A cysteine sits at the end of a short helix on the target, a Halomonadaceae protein containing a pyridoxamine kinase/phosphomethylpyrimidine kinase domain. Around it lies a surface of helix, strand and loop, where we place a 92-residue minibinder with three helices.

Target sequence: MRQPLPPVVLVLAGHDPTGGAGLVADSEAIAACGGWAVTIPTALTVQNCHNVTRVIPVDPTVMRQMAEVLSEMQVAAIKIGLLADEATLRAAEQIIRRFPGVPVVADPVFGRAELSYPHPRYVNYLLIVYYHLWIS

Starting binder: GERRRDRRRELRYARAWAKSIASAAVVVIVGLRFLGREVDARDLERRTMRFLERRIRFQVPGVSRRDIRIALRVFERKFGRLARAARRALRR

Computed backbone of the complex, before any changes:
């Protein structure tokens, strides 16, 4: 019997150079579960297993252009990780709207590190995006 | 002392991984259900727990068996919560 094609999962998350979290960790975990990850980076981070010392947001225009490249793929679900600032949060929201009806699992990386990032209000925006799975 | 600080950091690291990997497992389950495909959620949970344990042992040298068990319990709680929420949202 032929193996069915893996579900395609779109991951919006930051890059963790250690591979402990973020795009690489999510992609490996999704693969271990039989899915196929496609990715849009939201931030570059300078971090290790104890601390995050820099978070550099990805240009939201680039994020949207990546989503356009992926638009022909049949995305089955979306995973949201780190969103670096309000602009990347807004871009993630716009990207999600390009996949109507596709379920979204938001798992923001709060408290993973003591970030010195100046925009704590993006936490509220992450909660809004996460809300999709909790309305029934 | 330093041993207590090191253990606390190791536990935070393992816990953060457990939560992130739990949500990755749930998103695959959600994707399969969205496509109308059957999913063995218990099997995916077990496969993901094995993956998490291997990753912790590789990335955190010297991690104790106790800290691994704690991380796996964190995974189980997060997975269970997200999986239940996903069923309610998808009416499954």
């Amino acid at each position: 019997m032929r193996q069915p094609l893996p579900p395609v999962v779109l991951v919006l998350a930051g890059h963790d150079p250690t591979g402990g979290a973020g795009l690489v960790a999510d992609s490996e975990a999704i693969a271990a579960c039989g899915g196929w990850a496609v990715t849009i980076p939201t931030a570059l981070t300078v971090q290790n297993c104890h601390n995050v010392t820099r978070v550099i947001p990805v240009d939201p225009t680039v994020m949207r252009q990546m989503a356009e490249v992926l638009s022909e793929m049949q995305v089955a679900a979306i995973k949201i990780g780190l969103l670096a600032d309000e602009a990347t949060l807004r871009a993630a929201e716009q990207i999600i709207r390009r996949f109507p009806g596709v379920p979204v699992v938001a798992d923001p990386v709060f408290g993973r590190a003591e970030l010195s990032y100046p925009h704590p209000r993006y936490v509220n925006y992450l909660l809004i995006v996460y809300y999709h799975l909790w309305i029934s | 002392g330093e041993r207590r600080r090191d253990r606390r950091r190791e536990l935070r690291y393992a816990r953060a991984w457990a939560k992130s990997i739990a949500s990755a497992a749930v998103v695959v389950i959600v994707g399969l259900r969205f496509l109308g495909r059957e999913v063995d959620a218990r099997d995916l949970e077990r496969r993901t727990m094995r993956f998490l344990e291997r990753r912790i042992r590789f990335q955190v040298p010297g991690v104790s068996r106790r800290d691994i068990r704690i991380a796996l319990r964190v995974f189980e709680r997060k997975f269970g919560r997200l999986a239940r929420a996903a069923r309610r949202a998808l009416r499954r």

None of these binders has been made or tested, so every structure and binding effect here is a prediction. Each round applies swaps to the parent sequence, the best design so far. Swapped residues always belong to the binder, and their contact partners to the target.

## Round 1: positions 44, 47 and 89

The binder bearing Leu44Phe, Arg47Tyr and Ala89Val is predicted to stick to the target worse than the parent sequence. On helix 2, Phe44 keeps leucine's contact with target Cys33, and Tyr47 hydrogen-bonds to the backbone of Ala32, which arginine only grazed. On helix 3, residue 89 moves from target Leu133 to Val129. These contacts do not explain the decline. The swaps are dropped.

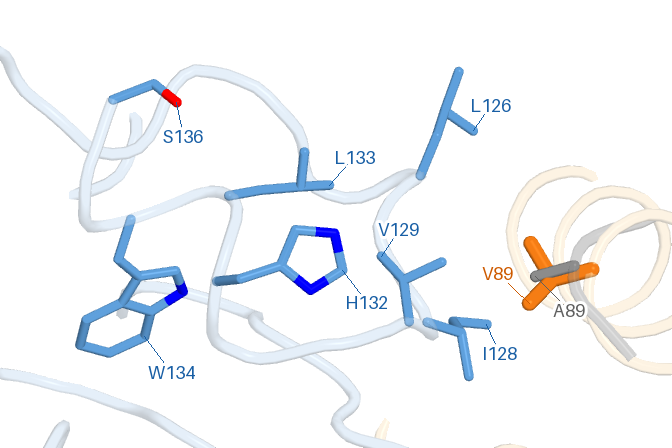
Ala89Val near target Val129 and Leu133, with the old side chain in gray, the new one in orange and target residues in blue. The close-ups each come from a single predicted structure, whose polar contacts are dashed; the description keeps to bonds found in a majority of the models.

## Round 2: positions 20 and 31

For Ser20Gln with Gly31Val, the predicted effect on binding is strongly unfavorable. Both lie on helix 1. Gln20 keeps serine's hydrogen bond to target Asp26 and reaches Ala21 and Gly22, while Val31 presses on Pro7, Ala76 and Ala77, which glycine scarcely met. The binder shifts, and its Val27 and Phe34 lose some packing. The added bulk may wedge the helix out of place. Neither swap is kept.

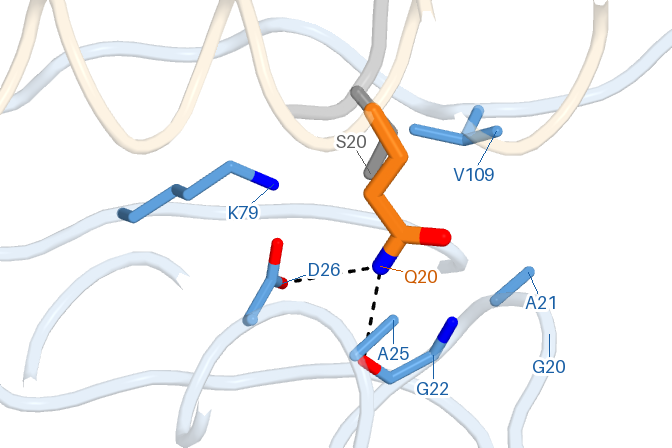
Ser20Gln beside target Ala21, Gly22 and Asp26.

## Round 3: positions 48 and 78

With Thr48Phe and Lys78Tyr, the binder is expected to engage the target far less tightly than the parent sequence does. Phe48 adds target Ala29 to threonine's contact with Cys33. Tyr78, however, finds no steady partner where lysine formed a salt bridge with Asp107, and binder Ser20 leaves Asp26 for Asp107. Losing the charge pair is a plausible cost, though the new ring at 48 may contribute. The parent stays.

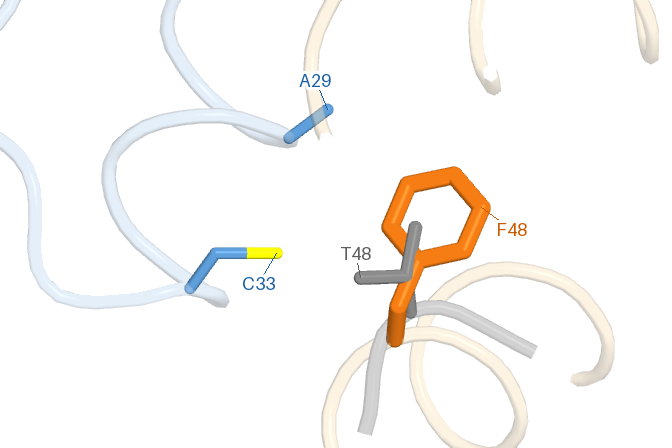
Thr48Phe beside target Ala29 and Cys33.

## Round 4: positions 34 and 37

In the Phe34Thr, Arg37Val variant, the modelled interaction with the target is weakened. Phe34, late in helix 1, lay against target Ala76 and Gly101 through Pro103; threonine retains only Pro103. In the following loop, Arg37 rested on Pro4 and hydrogen-bonded to the Leu5 backbone, and valine does neither. Both swaps remove contacts without replacing them, which probably accounts for the result. We discard them.

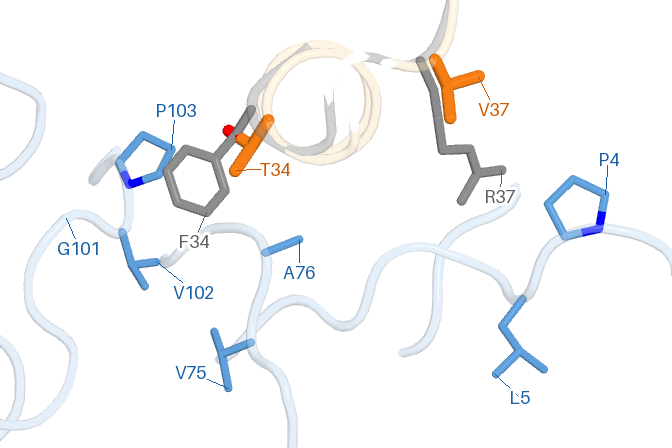
Phe34Thr and Arg37Val with target Pro4, Leu5, Ala76 and Pro103.

## Round 5: positions 23 and 44

The Ser23Leu, Leu44Tyr variant is predicted to be a much worse binder than the parent sequence. Leu23 still touches target Asp107 but cannot replace serine's hydrogen bond, and the bridge from binder Lys78 to Asp107 disappears too, as does Ser20's bond to Asp26. Tyr44 gains a hydrogen bond to the Cys33 backbone. Covering a carboxylate with hydrocarbon while stripping its polar partners is likely costly. The parent is unchanged.

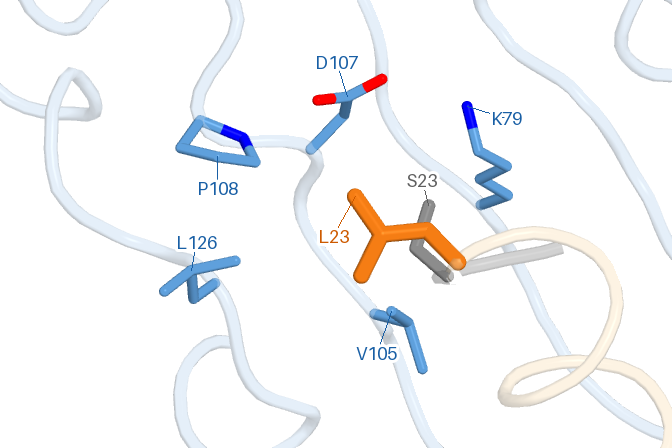
Ser23Leu near target Lys79 and Asp107.

## Round 6: positions 19 and 55

The binder bearing Lys19His and Arg55His is predicted to stick far worse than the parent sequence. His19 bonds to target Asp107, which lysine hardly reached, and touches Leu126. His55 gives up arginine's salt bridge with Glu28, its backbone bond to Gly19 and its packing on Ala25. The binder also shifts, pulling its Trp17 off Gly20 and its Ser20 off Asp26. That wider rearrangement may be the real cost, and both swaps are dropped.

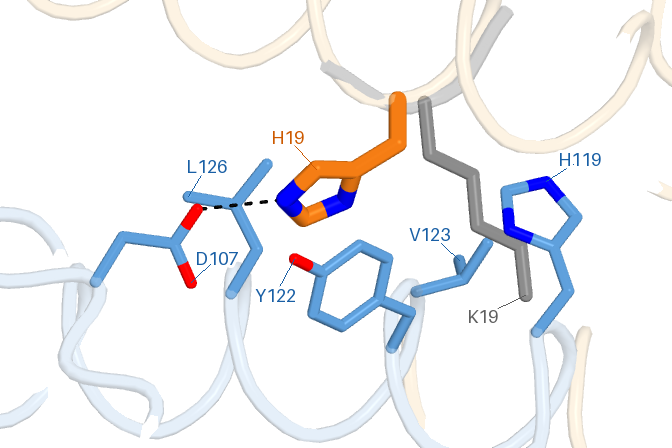
Lys19His near target Asp107 and Leu126.

## Round 7: positions 25 and 27

Ala25Val with Val27Tyr has a strongly unfavorable predicted effect on binding. Val25 makes fuller contact with target Cys33 than alanine did. Val27 nestled among target Val9, Ile30, Ala77, Lys79 and Val105; tyrosine loses Ile30 and Ala77, though it bonds to the Val105 backbone. This largely nonpolar hollow in the middle of the site seems to suit a compact side chain. We keep the parent.

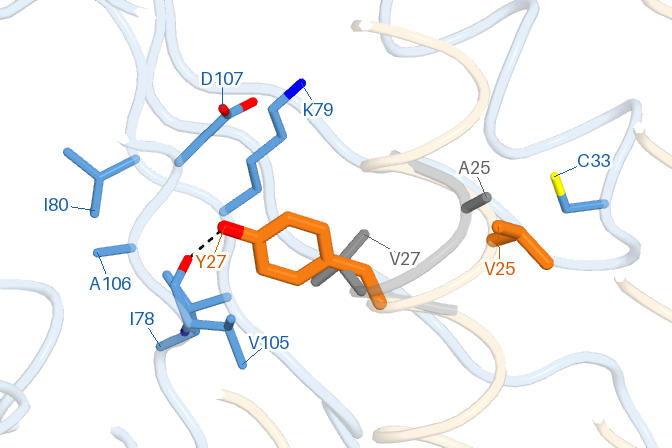
Val27Tyr and Ala25Val with target Cys33, Lys79 and Val105.

## Round 8: positions 13, 28 and 34

With Tyr13Phe, Val28Met and Phe34Asn, the binder is expected to engage the target more tightly than the parent sequence does. Tyr13 touched only target Cys49, whereas phenylalanine, lacking the hydroxyl, lies along the loop from Cys49 to Val52. Binder Glu10 gains a bond to His50 there. Flexible Met28 keeps Ile30 and Cys33 and extends to Pro7 and Gly35.

Asn34 trades some of phenylalanine's packing for a hydrogen bond to the Ala76 backbone, a bond threonine did not make in round 4. No single swap can take the credit, and all three enter the parent sequence.

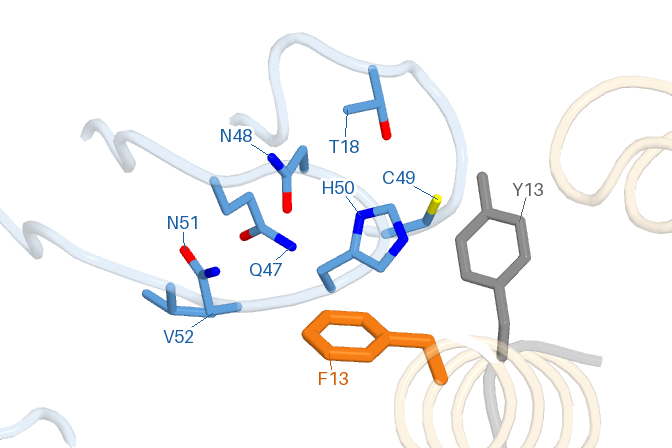
Tyr13Phe against target Cys49, His50, Asn51 and Val52.

## Round 9: positions 32 and 51

In the Leu32Tyr, Phe51Leu variant, the modelled interaction is strengthened. Tyr32 keeps leucine's packing on target Pro7 and adds a hydrogen bond to the Cys33 backbone, while binder Arg37 also settles against Pro7. Leu51 covers Glu28 and Ala29 as phenylalanine did. The new contacts cluster near the end of helix 1, but the two swaps are not tested apart. Both are carried forward.

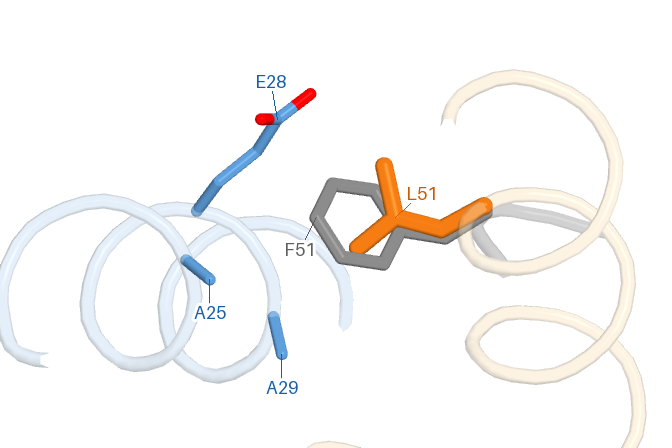
Phe51Leu beside target Ala25, Glu28 and Ala29.

## Round 10: positions 17 and 44

The Trp17Met, Leu44Ile variant is predicted to be about as good a binder as the parent sequence. Met17 keeps target Gly20 but loses tryptophan's contacts with Ala21 and Cys49, and binder Phe13 loses part of its loop contact. Ile44 meets Cys33 as leucine did. Binder Gln59 now touches Gly20, perhaps compensating, and the large indole appears replaceable. With no gain, the parent stays.

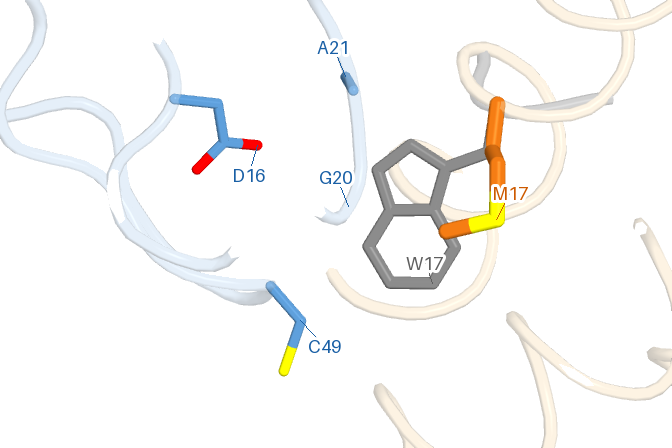
Trp17Met near target Gly20, Ala21 and Cys49.

## Round 11: positions 27, 34 and 59

The binder bearing Val27Asp, Asn34His and Gln59Glu is predicted to stick worse than the parent sequence. Asp27 touches target Val9 and Lys79, without a salt bridge, and loses Ala77 and Val105. His34 moves its backbone bond from Ala76 to Gly101, and Glu59 loses glutamine's bond to the Thr18 backbone. The binder shifts, rearranging its contacts with His50. An unpaired charge in valine's hollow is a likely liability. All three are dropped.

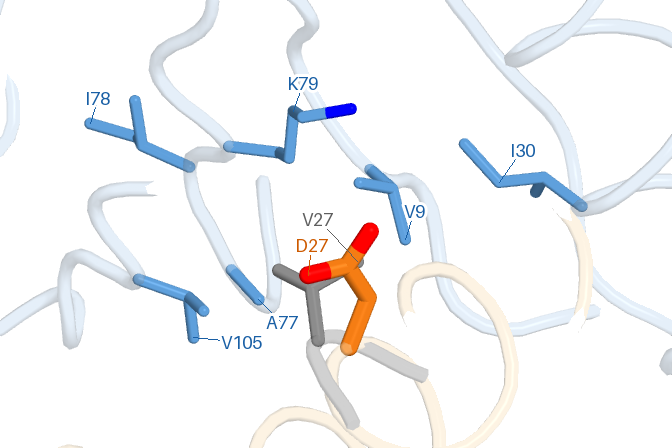
Val27Asp among target Val9, Ala77, Lys79 and Val105.

## Round 12: positions 17 and 32

For Trp17Tyr with Tyr32Val, the predicted effect on binding is essentially nil. Tyr17 stays on target Gly20 but turns from Ala21 and Cys49 toward Ala25, offering its hydroxyl to Glu28. Val32 only brushes Pro7 and loses the bond to Cys33. Binder Ile21 gains helix contacts while Asp6 and Glu10 leave target His50. Gains and losses may cancel, and the parent is retained.

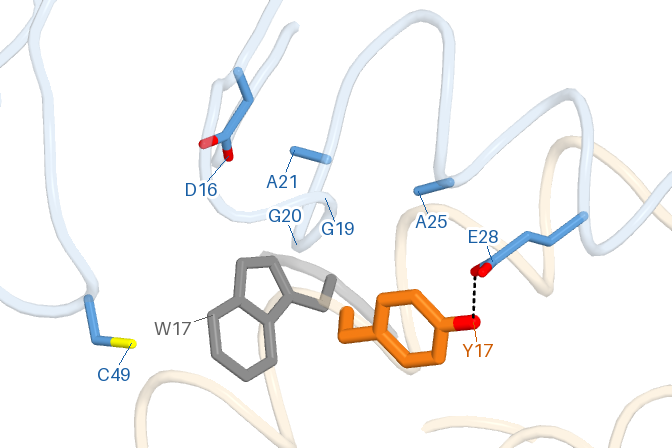
Trp17Tyr near target Gly20, Ala25 and Glu28.

## Round 13: positions 24 and 89

With Ala24Lys and Ala89Val, the binder is expected to engage the target less tightly than the parent sequence does. Ala24 rested against target Lys79. Lysine forms salt bridges with Asp26 and Asp107, but brings its own positive charge close to Lys79. Val89 touches Leu127, where alanine had no steady partner. Repulsion and crowding at 24 may outweigh the bridges, and binder Phe13 also loses some loop contact. Neither swap is kept.

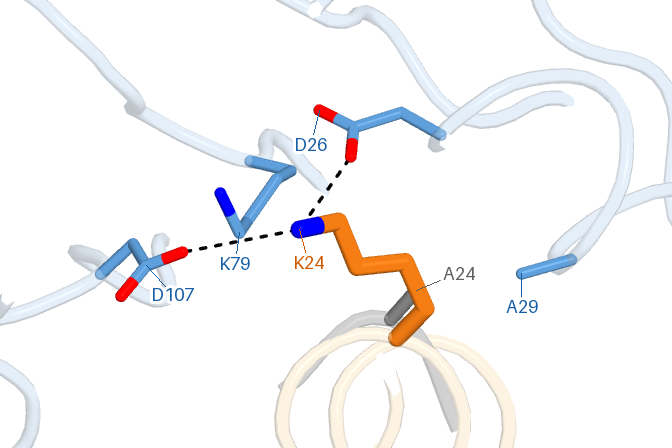
Ala24Lys among target Asp26, Lys79 and Asp107.

## Round 14: positions 51 and 55

In the Leu51Phe, Arg55Ala variant, the modelled interaction is roughly preserved. Phe51 adds target Ala25 to Glu28 and Ala29, while Ala55 abandons all of arginine's contacts, including the Glu28 salt bridge. Either the ring compensates or that bridge contributes little. Losing arginine therefore need not explain the large decline in round 6. The parent stays.

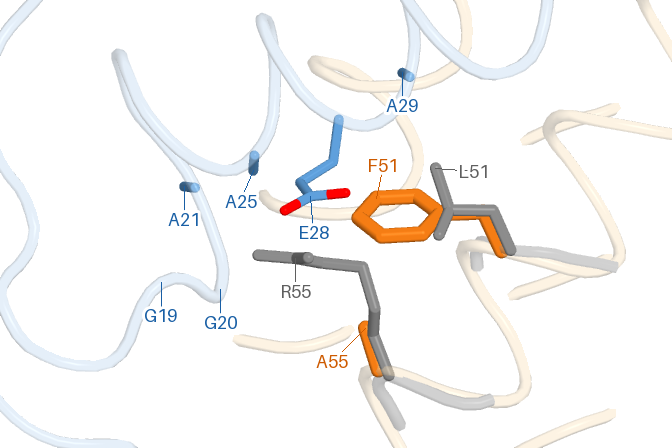
Leu51Phe and Arg55Ala with target Gly19, Ala25, Glu28 and Ala29.

## Round 15: positions 20 and 55

The Ser20Thr, Arg55Lys variant is predicted to bind about as well as the parent sequence. Thr20 exchanges serine's hydrogen bond to target Asp26 for packing on Ala21. Lys55 loses Ala25 but reproduces arginine's Glu28 salt bridge and Gly19 backbone bond. Both swaps conserve the general chemistry, which may be why they are tolerated. Neither is adopted.

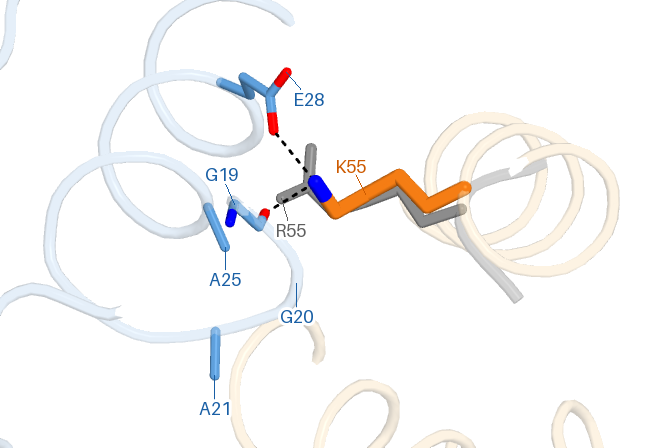
Arg55Lys near target Gly19, Gly20 and Glu28.

## Round 16: positions 23 and 35

The binder bearing Ser23Thr and Leu35Thr is predicted to stick about as well as the parent sequence. In this parent, Ser23 only skims target Lys79, Val105 and Asp107; threonine packs on Lys79 and Asp107. Unlike leucine in round 5, it remains small and polar beside these charges. Thr35 keeps Ala76 but lets go of Pro7. We continue with the same parent.

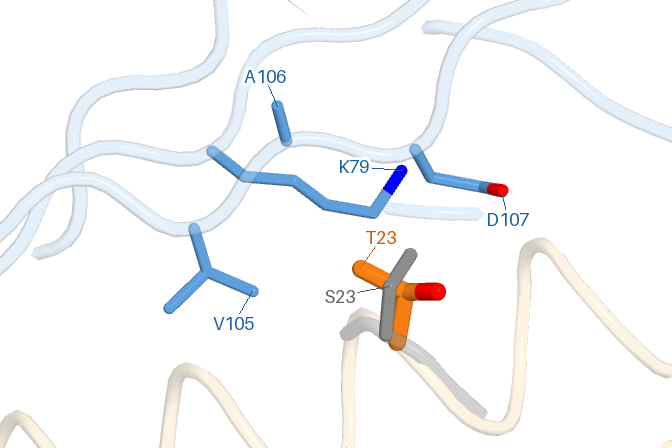
Ser23Thr beside target Lys79, Val105 and Asp107.

## Round 17: positions 35 and 89

Leu35Thr with Ala89Val has no appreciable predicted effect on binding. Thr35 again holds target Ala76 without Pro7, so that leucine contact looks dispensable. Val89 merely grazes Trp134, where alanine had no steady contact. Its near neutrality here suggests that the accompanying swaps drove the declines in rounds 1 and 13. The parent stands.

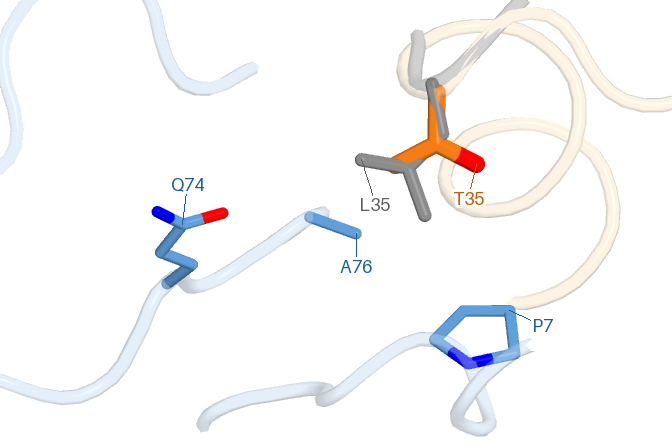
Leu35Thr near target Pro7 and Ala76.

## Round 18: positions 24, 47 and 55

With Ala24Tyr, Arg47Tyr and Arg55Tyr, the binder is expected to engage the target far less tightly than the parent sequence does. No reliable binding arrangement emerges, so new contacts cannot be read. Previously, Ala24 sat against target Lys79, Arg47 bonded to the Ala32 backbone and Arg55 bridged to Glu28. A ring may not fit alanine's space, but the cause is unresolved. The swaps are discarded.

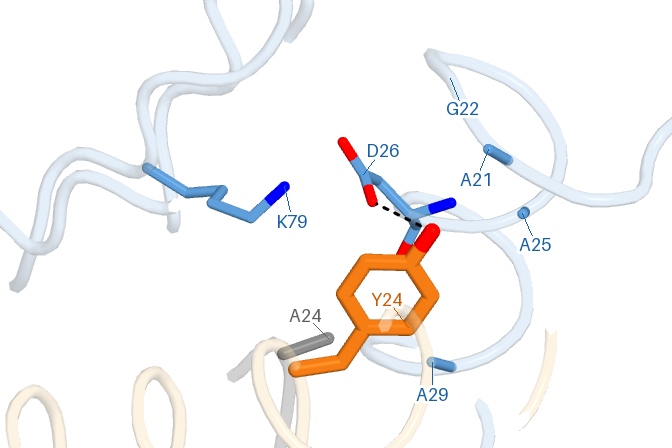
Ala24Tyr near target Asp26, Ala29 and Lys79.

## Round 19: positions 20 and 59

In the Ser20Asn, Gln59Leu variant, the modelled interaction is strengthened. Serine bonded to target Asp26 alone, whereas Asn20 bonds to both Asp26 and Lys79. Its amide can donate to an acid and accept from a base, on a shorter arm than the glutamine of round 2. Leu59 replaces a bond to the Thr18 backbone with nonpolar packing on Cys49, and binder Arg55 gains a bond to the Gly20 backbone. The swaps share the credit, and both are kept.

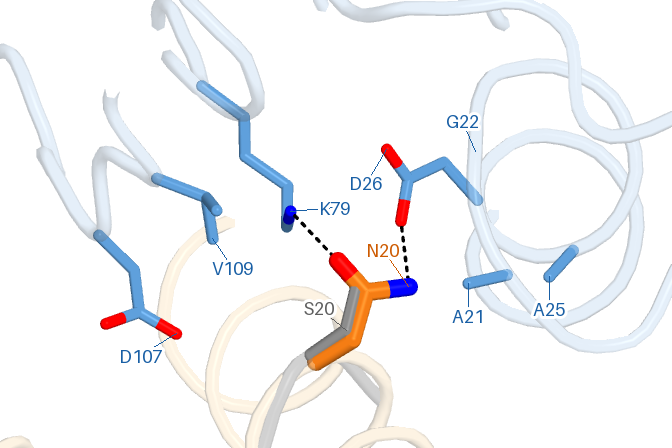
Ser20Asn with target Asp26 and Lys79.

## The design and its site

The best design overall comes from round 19 and carries Tyr13Phe, Ser20Asn, Val28Met, Leu32Tyr, Phe34Asn, Phe51Leu and Gln59Leu. It is predicted to bind far better than the starting binder, with a confidently modelled interface.

Final binder: GERRRDRRRELRFARAWAKNIASAAVVMIVGYRNLGREVDARDLERRTMRLLERRIRFLVPGVSRRDIRIALRVFERKFGRLARAARRALRR

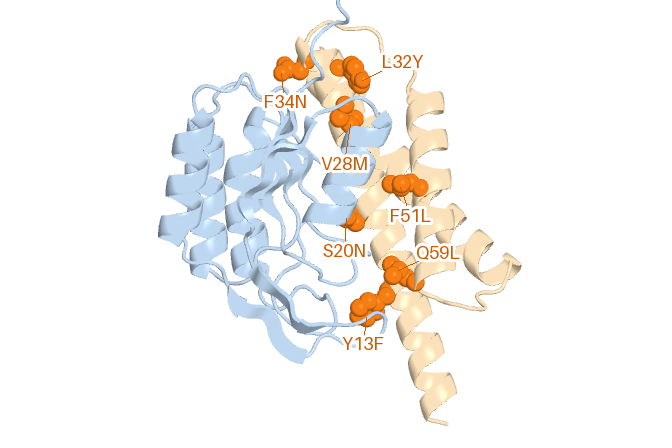
The whole final complex, with the target in pale blue, the binder in pale orange and side chains that differ from the start as orange spheres.

The predictions favor a binder whose first helix carries most of the interface, although each preference is inferred from grouped swaps. Nonpolar patches suit Phe13 and Leu59 at the target's Cys49 loop, compact Val27 among target Val9, Ala77 and Val105, and flexible Met28 between Pro7 and Cys33. Exposed target backbone suits hydrogen-bonding side chains such as Tyr32, Asn34 and Arg37.

At the charged cluster of target Asp26, Lys79 and Asp107, the predictions favor a short amide at binder position 20, serine or threonine at 23, alanine at 24 and lysine at 78. Positions 17, 35, 51, 55 and 89 allow more latitude, and 44 accepts leucine or isoleucine. They disfavor designs with added bulk at 24, 27 or 31, an acid at 27, a ring at 44, or hydrocarbon in place of Asp107's polar partners, even when the swap adds contacts.